Side-chain substitutions in a nanobody against a DUF3783 protein

The target was a DUF3783 domain-containing protein from Clostridiaceae: MSRRSIIVFGFNDVEKSKLKAIANKYRSETIIIENNMMNLKMEEIVHGLKLNKSMIEGKKENLINEKVILFNDFKEEDLNKIIGDIRVCKDLNCILAVVTPTSINWTFEYLVYHLIEEREWFKNNNQ

The starting binder was this nanobody, numbered sequentially along its chain: DVQLVESGGGLVQPGGSLRLSCAASGDTSFIDTTGWYRQAPGKQRELVATIASNGITNYADSVKGRFTISRDNAKNTVYLQMNSLRPEDTAVYYCNARTGIIIERSKDYWGQGTLVTVSS

Computed backbone of the complex, before any changes:
Amino acid sequence: MSRRSIIVFGFNDVEKSKLKAIANKYRSETIIIENNMMNLKMEEIVHGLKLNKSMIEGKKENLINEKVILFNDFKEEDLNKIIGDIRVCKDLNCILAVVTPTSINWTFEYLVYHLIEEREWFKNNNQ
Amino acid sequence: DVQLVESGGGLVQPGGSLRLSCAASGDTSFIDTTGWYRQAPGKQRELVATIASNGITNYADSVKGRFTISRDNAKNTVYLQMNSLRPEDTAVYYCNARTGIIIERSKDYWGQGTLVTVSS
């Protein structure tokens, strides 16, 4: 049972506050991913969390240096609008992606590495 | 780039069966979803079925229970098994692949289409 949400990683506290304010305009939950959450499946993240302490405490560090926003359950009209609002903010430059039936079953860490690879793939094939 | 080649279309009697194939080639590493669409004369192209890279399937209401989408990863091919065919299933069937999940960079690729005619 998904609710509309954005999943954010790699932002500082000021940036997180801006993202929460933007998401609230669209009745969207903001889910903040910390380094100890990288091994959680996207399904667990978007469905209101079956998080337990042992899963979170089992992952201490992650060296990913990327800012990422994932959109879950946005209709196209609202998706385009919230992207526009985010793009106006220069300090929110990041990878923007959607959660799909494919990626919902991935861990957050796997998804981020996939996005990095996809970004490089597009550079090489769109040049 | 991704290239899609459909095959398996043809003429079939009502109540008959047909299996369509969609072979994907090229840089298929970032295909997120493959699907089948159809377009009957004078109508808009409509979704028939999709299969995500993790195997999750989705079907239009008009084909549920009659059509089955599947994938053979070894052949990089997606199939549409069409049973209990009706004259209203007559259309050109197109294979589609959507690559990427990064916003503003994802692309749709389409095959040339394969004609299915269900004779009355």
């Amino acid at each position: 049972m998904s609710r509309r949400s954005i999943i954010v990683f790699g932002f500082n506290d000021v940036e997180k506050s801006k993202l929460k304010a933007i998401a609230n305009k669209y009745r969207s939950e903001t889910i903040i991913i910390e380094n100890n959450m990288m091994n959680l499946k996207m399904e667990e993240i978007v469905h209101g969390l079956k998080l337990n302490k042992s899963m979170i405490e089992g992952k201490k560090e992650n060296l990913i240096n990327e800012k990422v926003i994932l959109f879950n359950d946005f209709k196209e009209e609202d998706l385009n609008k919230i992207i526009g609002d985010i793009r106006v903010c220069k300090d929110l430059n990041c990878i923007l992606a959607v959660v799909t039936p494919t990626s919902i079953n991935w861990t957050f860490e796997y998804l981020v590495y996939h996005l990095i690879e996809e970004r490089e793939w597009f550079k090489n094939n769109n040049q | 780039d991704v290239q899609l080649v459909e095959s398996g279309g043809g003429l079939v009697q009502p109540g008959g069966s047909l299996r369509l194939s969609c072979a994907a080639s090229g840089d298929t590493s970032f295909i997120d979803t493959t699907g089948w669409y159809r377009q009957a004369p004078g109508k808009q192209r409509e979704l028939v079925a999709t299969i995500a890279s993790n195997g999750i399937t989705n079907y239009a209401d008009s084909v549920k229970g009659r059509f089955t989408i599947s994938r053979d990863n070894a052949k990089n091919t997606v199939y549409l098994q069409m049973n209990s065919l009706r004259p209203e299933d007559t259309a050109v069937y197109y294979c589609n692949a959507r690559t990427g999940i990064i916003i503003e960079r994802s692309k749709d690729y389409w095959g040339q289409g394969t004609l299915v005619t269900v004779s009355s």

All structures and changes in binding described here were predicted by calculation, and none was measured.

The first variant carried I102P, in the binder's CDR3 loop, and was strongly disfavored by the calculation. In the starting design, which served as the template, I102 lay against target I95, L115, E118 and R119, and its backbone formed a hydrogen bond to E118. With proline, no reliable binding arrangement emerged. Proline lacks an amide hydrogen and restricts the backbone, so it may have upset both the bond and the packing.

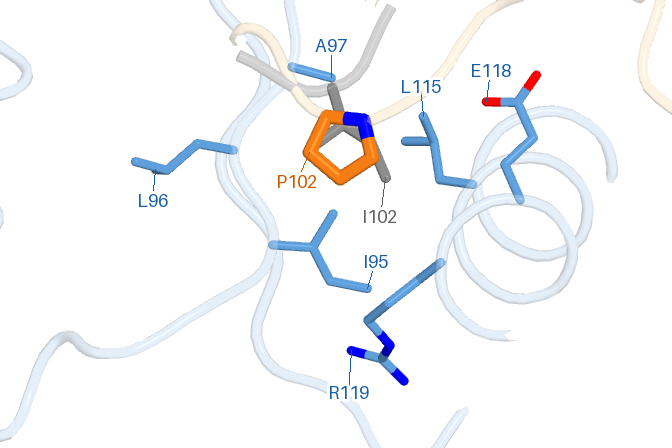
Binder I102P near target I95, L115, E118 and R119, with the old side chain in gray, the new one in orange and target residues in blue. Each close-up shows one of several predicted models, with close polar atoms joined by dashes; some don't hold up in repeat predictions, and the text doesn't count them.

The substitution F30V, in CDR1, was disfavored and was set aside. The phenylalanine ring had covered H114, E117, E118 and W121 along a target helix, whereas the valine variant could not be placed with confidence. A short, branched side chain probably could not span those turns of helix.

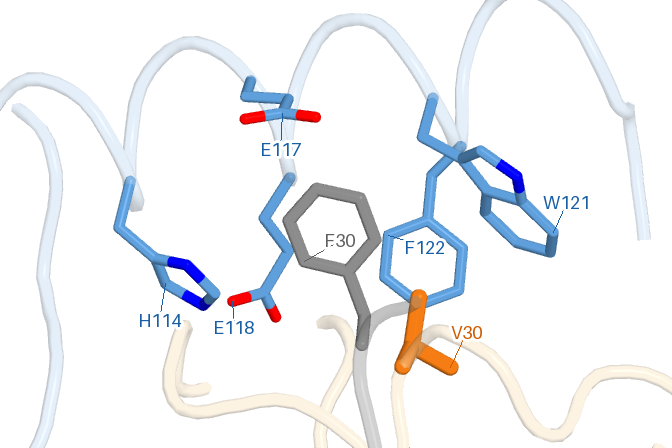
Binder F30V beside target H114, E117, E118 and W121.

The calculation was essentially indifferent to I102Q, so the template kept its isoleucine. Glutamine preserved the packing against target I95, L115 and E118 and the backbone hydrogen bond to E118. It lost contact with R119 but added hydrogen bonds to E118 and the backbone of L115. The site thus accepted a polar residue, although the new bonds may only have repaid the cost of taking the amide out of water.

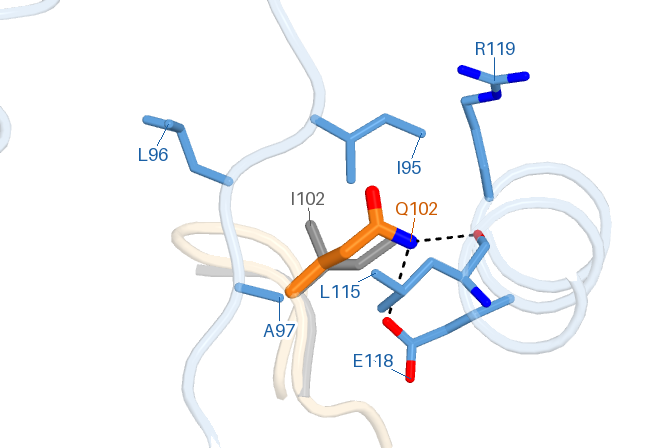
Binder I102Q among target I95, L115, E118 and R119.

Next came F30Q, which the calculation disfavored. The ring's contacts with target H114, E117, E118 and W121 gave way to an uncertain placement, and the template was unchanged. Since glutamine is longer than valine and also fell short, the helix seemed to call for a broad, flat surface as well as reach.

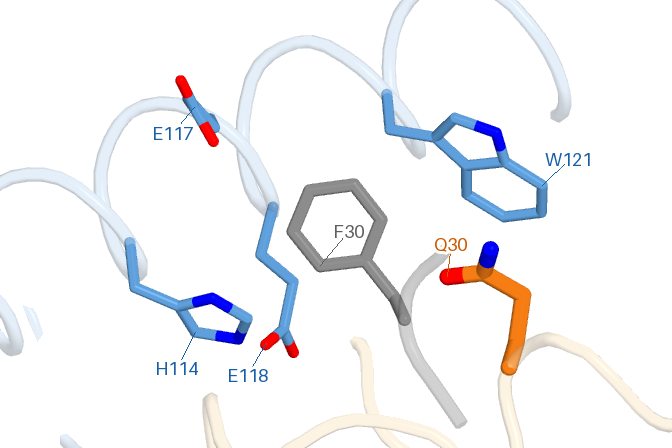
Binder F30Q with target H114, E117, E118 and W121.

The CDR3 substitution T99V was favored, and this variant became the template. Threonine had only grazed target W121 and F122, while valine packed against W121. The two side chains are nearly the same shape, but valine has a methyl group in place of the hydroxyl, which plausibly made it a better neighbor for the aromatic ring.

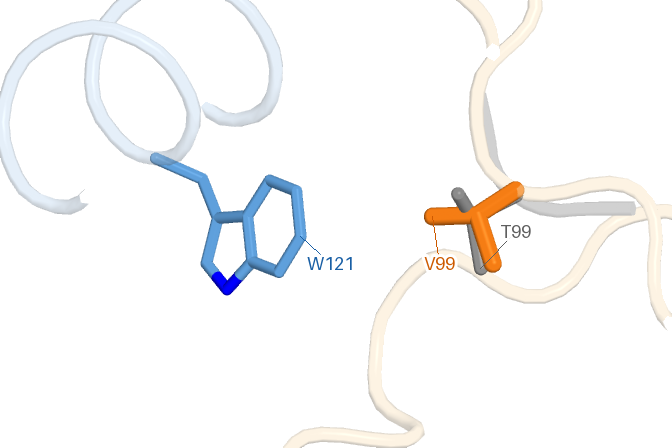
Binder T99V next to target W121.

A variant combining N54P in CDR2 with R105N in CDR3 was favored over that template, and both substitutions were carried forward. Binder N54 had donated a hydrogen bond to the backbone of target P101, whereas proline made no lasting contact. At binder position 105, asparagine kept the arginine's packing on target F122 and added packing and a hydrogen bond to E118.

Elsewhere, binder D32 lost a hydrogen bond to target T102, binder V99 lost its packing on target W121, and binder I103 lost touch with target F71. The new E118 contacts or a stiffer CDR2 might have outweighed these losses, but neither substitution was tested alone.

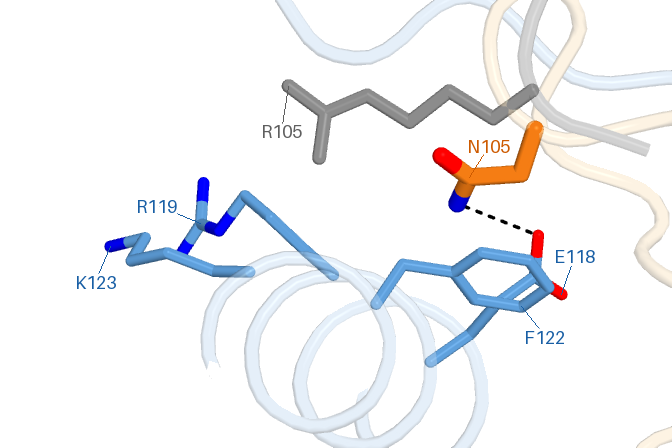
Binder R105N near target E118, R119, F122 and K123.

I56V, in CDR2, was neither favored nor disfavored, and was not adopted. Isoleucine had rested on target P101, while the shorter valine only brushed target N105. The packing that was given up apparently contributed little.

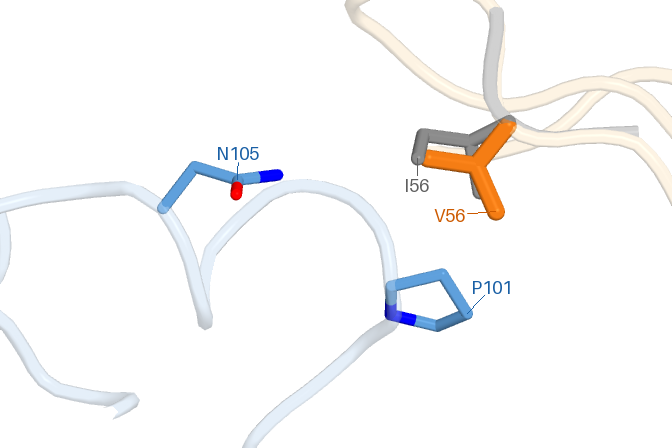
Binder I56V with target P101 and N105.

The binder substitution N105H left the prediction about where it was. Like asparagine, histidine formed a hydrogen bond to target E118 and packed against E118 and F122, suggesting that either polar group could fill the role. New contacts from binder S29 to target W121 and from binder I103 to target A97 brought no clear advantage, and the template retained asparagine.

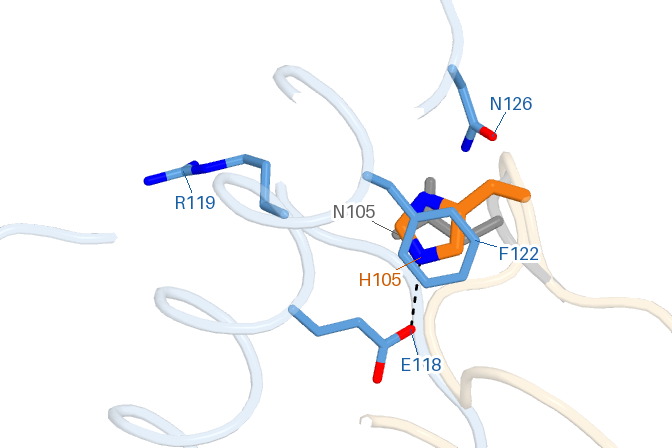
Binder N105H beside target E118, R119, F122 and N126.

Two CDR1 substitutions, D27M and D32T, were made together and were heavily disfavored. Methionine kept the contact of binder D27 with target W121 and also reached F122, while binder I103 gained packing on target A97. Threonine at binder position 32 kept the backbone hydrogen bond to target T102 but lost the aspartate's hydrogen bond and packing with T100. That loss was a plausible cause, although the pair also removed two negative charges and the effects could not be separated. Neither substitution was kept.

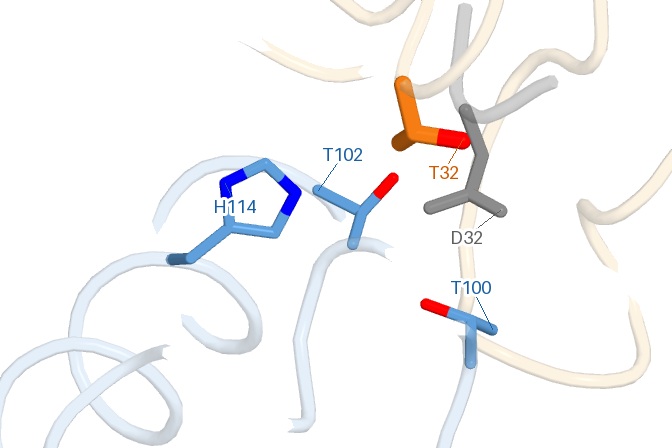
Binder D32T near target T100, T102 and H114.

With S106I, in CDR3, the calculation favored the variant, which became the new template. Serine had made no persistent contact with the target, whereas isoleucine packed on V98 in a target strand. The larger, nonpolar side chain probably helped by covering hydrophobic surface that serine had left unused.

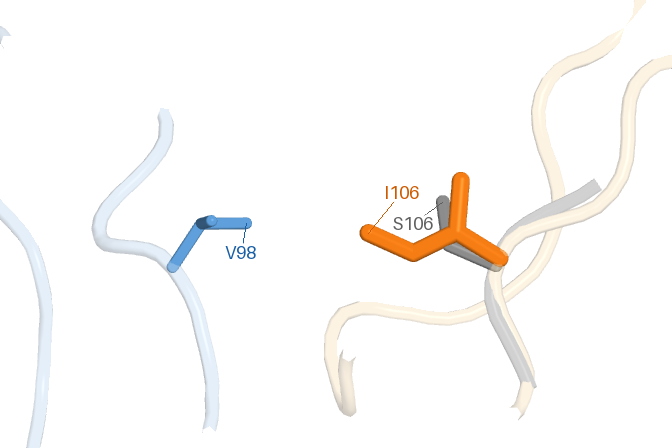
Binder S106I next to target V98.

The next variant introduced T33S in CDR1, S53H in CDR2 and D108N in CDR3. It was favored, and all three entered the template. Histidine kept the backbone hydrogen bond that binder S53 had made to target T102 and also packed against that residue. Binder positions 33 and 108 had no stable target contact before or after. The added packing offered the most visible explanation, but changes in loop shape or charge could also have contributed, so the gain belonged to the set.

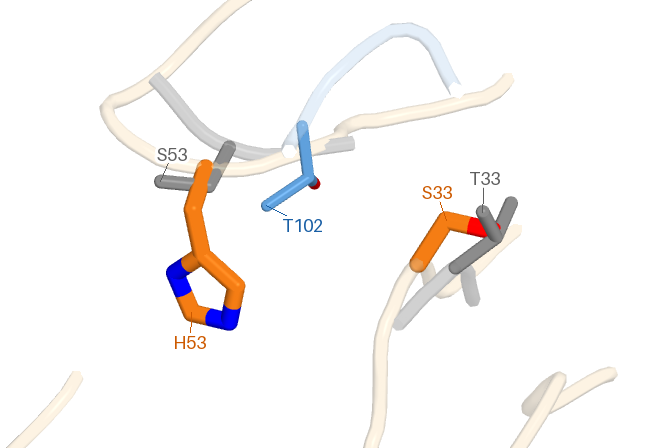
Binder S53H and T33S with target T102.

F30Y made no appreciable difference to the calculation, and phenylalanine stayed in the template. Tyrosine still lay against target H114, E118 and W121, exchanging the contact with E117 for one with F122. Set beside the valine and glutamine results on the starting template, this supported the inference that the aromatic ring was the useful feature.

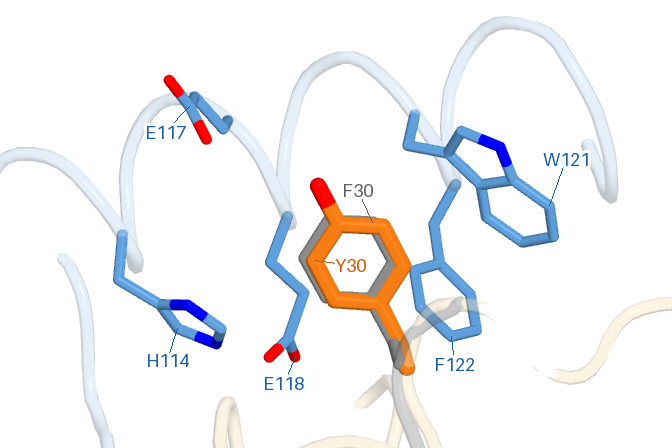
Binder F30Y alongside target H114, E117, E118, W121 and F122.

The variant bearing I101P, in CDR3, was disfavored by a wide margin and was dropped. Isoleucine had packed on target H114 and L115, with its backbone hydrogen bonded to E118 and to the backbone of V98. Proline kept the bond to V98 and packed on V98 and L115, but lost H114 and the bond to E118. New contacts from binder V99 to target F122 and from binder I103 to target A97 did not compensate. As at binder position 102, removing the amide hydrogen probably deprived the target glutamate of a partner.

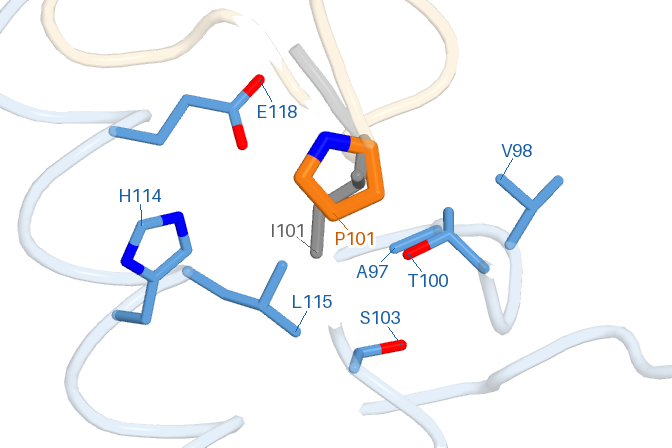
Binder I101P among target V98, T100, H114, L115 and E118.

D32N, tested on its own, was strongly disfavored, leaving the template as it was. Aspartate had packed against target T100 and formed a hydrogen bond to it, with a backbone bond to T102 as well, whereas asparagine merely skimmed T102. Binder A52 also lost its packing on target T102, although binder I56, V99 and I101 gained contacts with target P101, F122 and T100, respectively. Because asparagine is about the size of aspartate, the result pointed to the carboxylate as an important hydrogen bond acceptor, consistent with the earlier pair containing D32T.

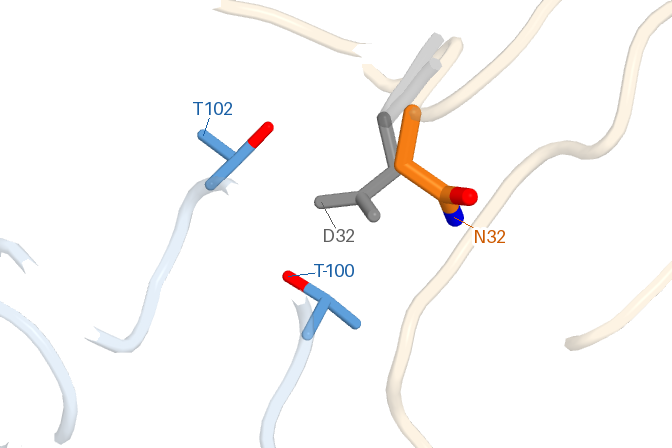
Binder D32N beside target T100 and T102.

For I106P, the calculation sharply disfavored the change, and isoleucine was retained. Proline gave up the packing on target V98 and found no regular contact of its own, though binder I101 gained one with target T100. Serine had also lacked the V98 contact, so its loss probably explained part of the penalty, and proline may additionally have strained CDR3.

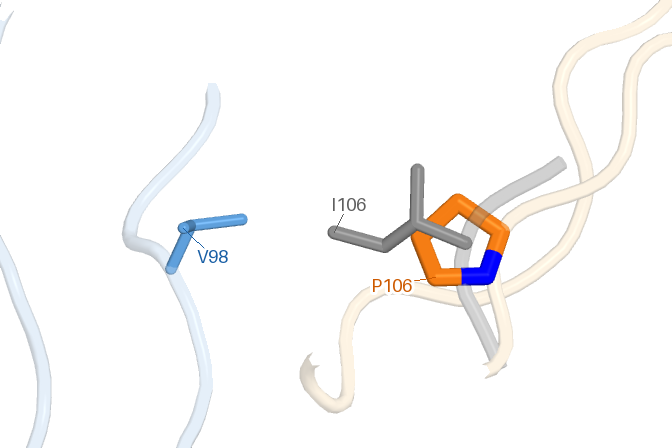
Binder I106P near target V98.

The best design overall was the template carrying T33S, S53H, N54P, T99V, R105N, S106I and D108N. It was strongly favored over the starting nanobody, and its interface was predicted with confidence.

Its sequence was: DVQLVESGGGLVQPGGSLRLSCAASGDTSFIDSTGWYRQAPGKQRELVATIAHPGITNYADSVKGRFTISRDNAKNTVYLQMNSLRPEDTAVYYCNARVGIIIENIKNYWGQGTLVTVSS

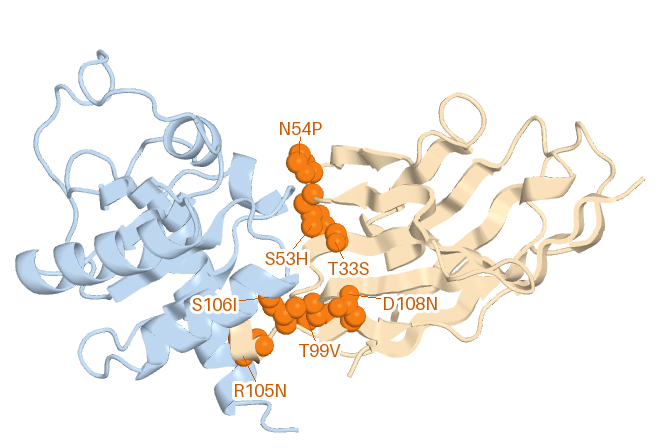
The whole final complex, with the target in pale blue, the binder in pale orange and side chains that differ from the start as orange spheres.

Taken together, the predictions favored a binder whose CDR3 engaged both a target strand and the nearby helix. Binder I101 and I103 paired backbone to backbone with target V98 and L96, while the backbones of binder I101 and I102 bonded to target E118. Isoleucines supplied the packing along this stretch, although glutamine served about as well at 102. Nonpolar side chains were preferred at binder position 99 and at 106, over target V98, and either asparagine or histidine suited 105. Binder E104 formed a salt bridge with target R87, but neither it nor I103 was varied.

Outside CDR3, the predictions favored an aromatic ring at binder position 30 against the helix and an aspartate at 32 beside target T100 and T102. Binder H53 and P54 were favored only as members of groups. The changes to avoid were proline at binder positions 101, 102 or 106, loss of the ring at 30, and loss of the carboxylate at 32, even to so similar a residue as asparagine.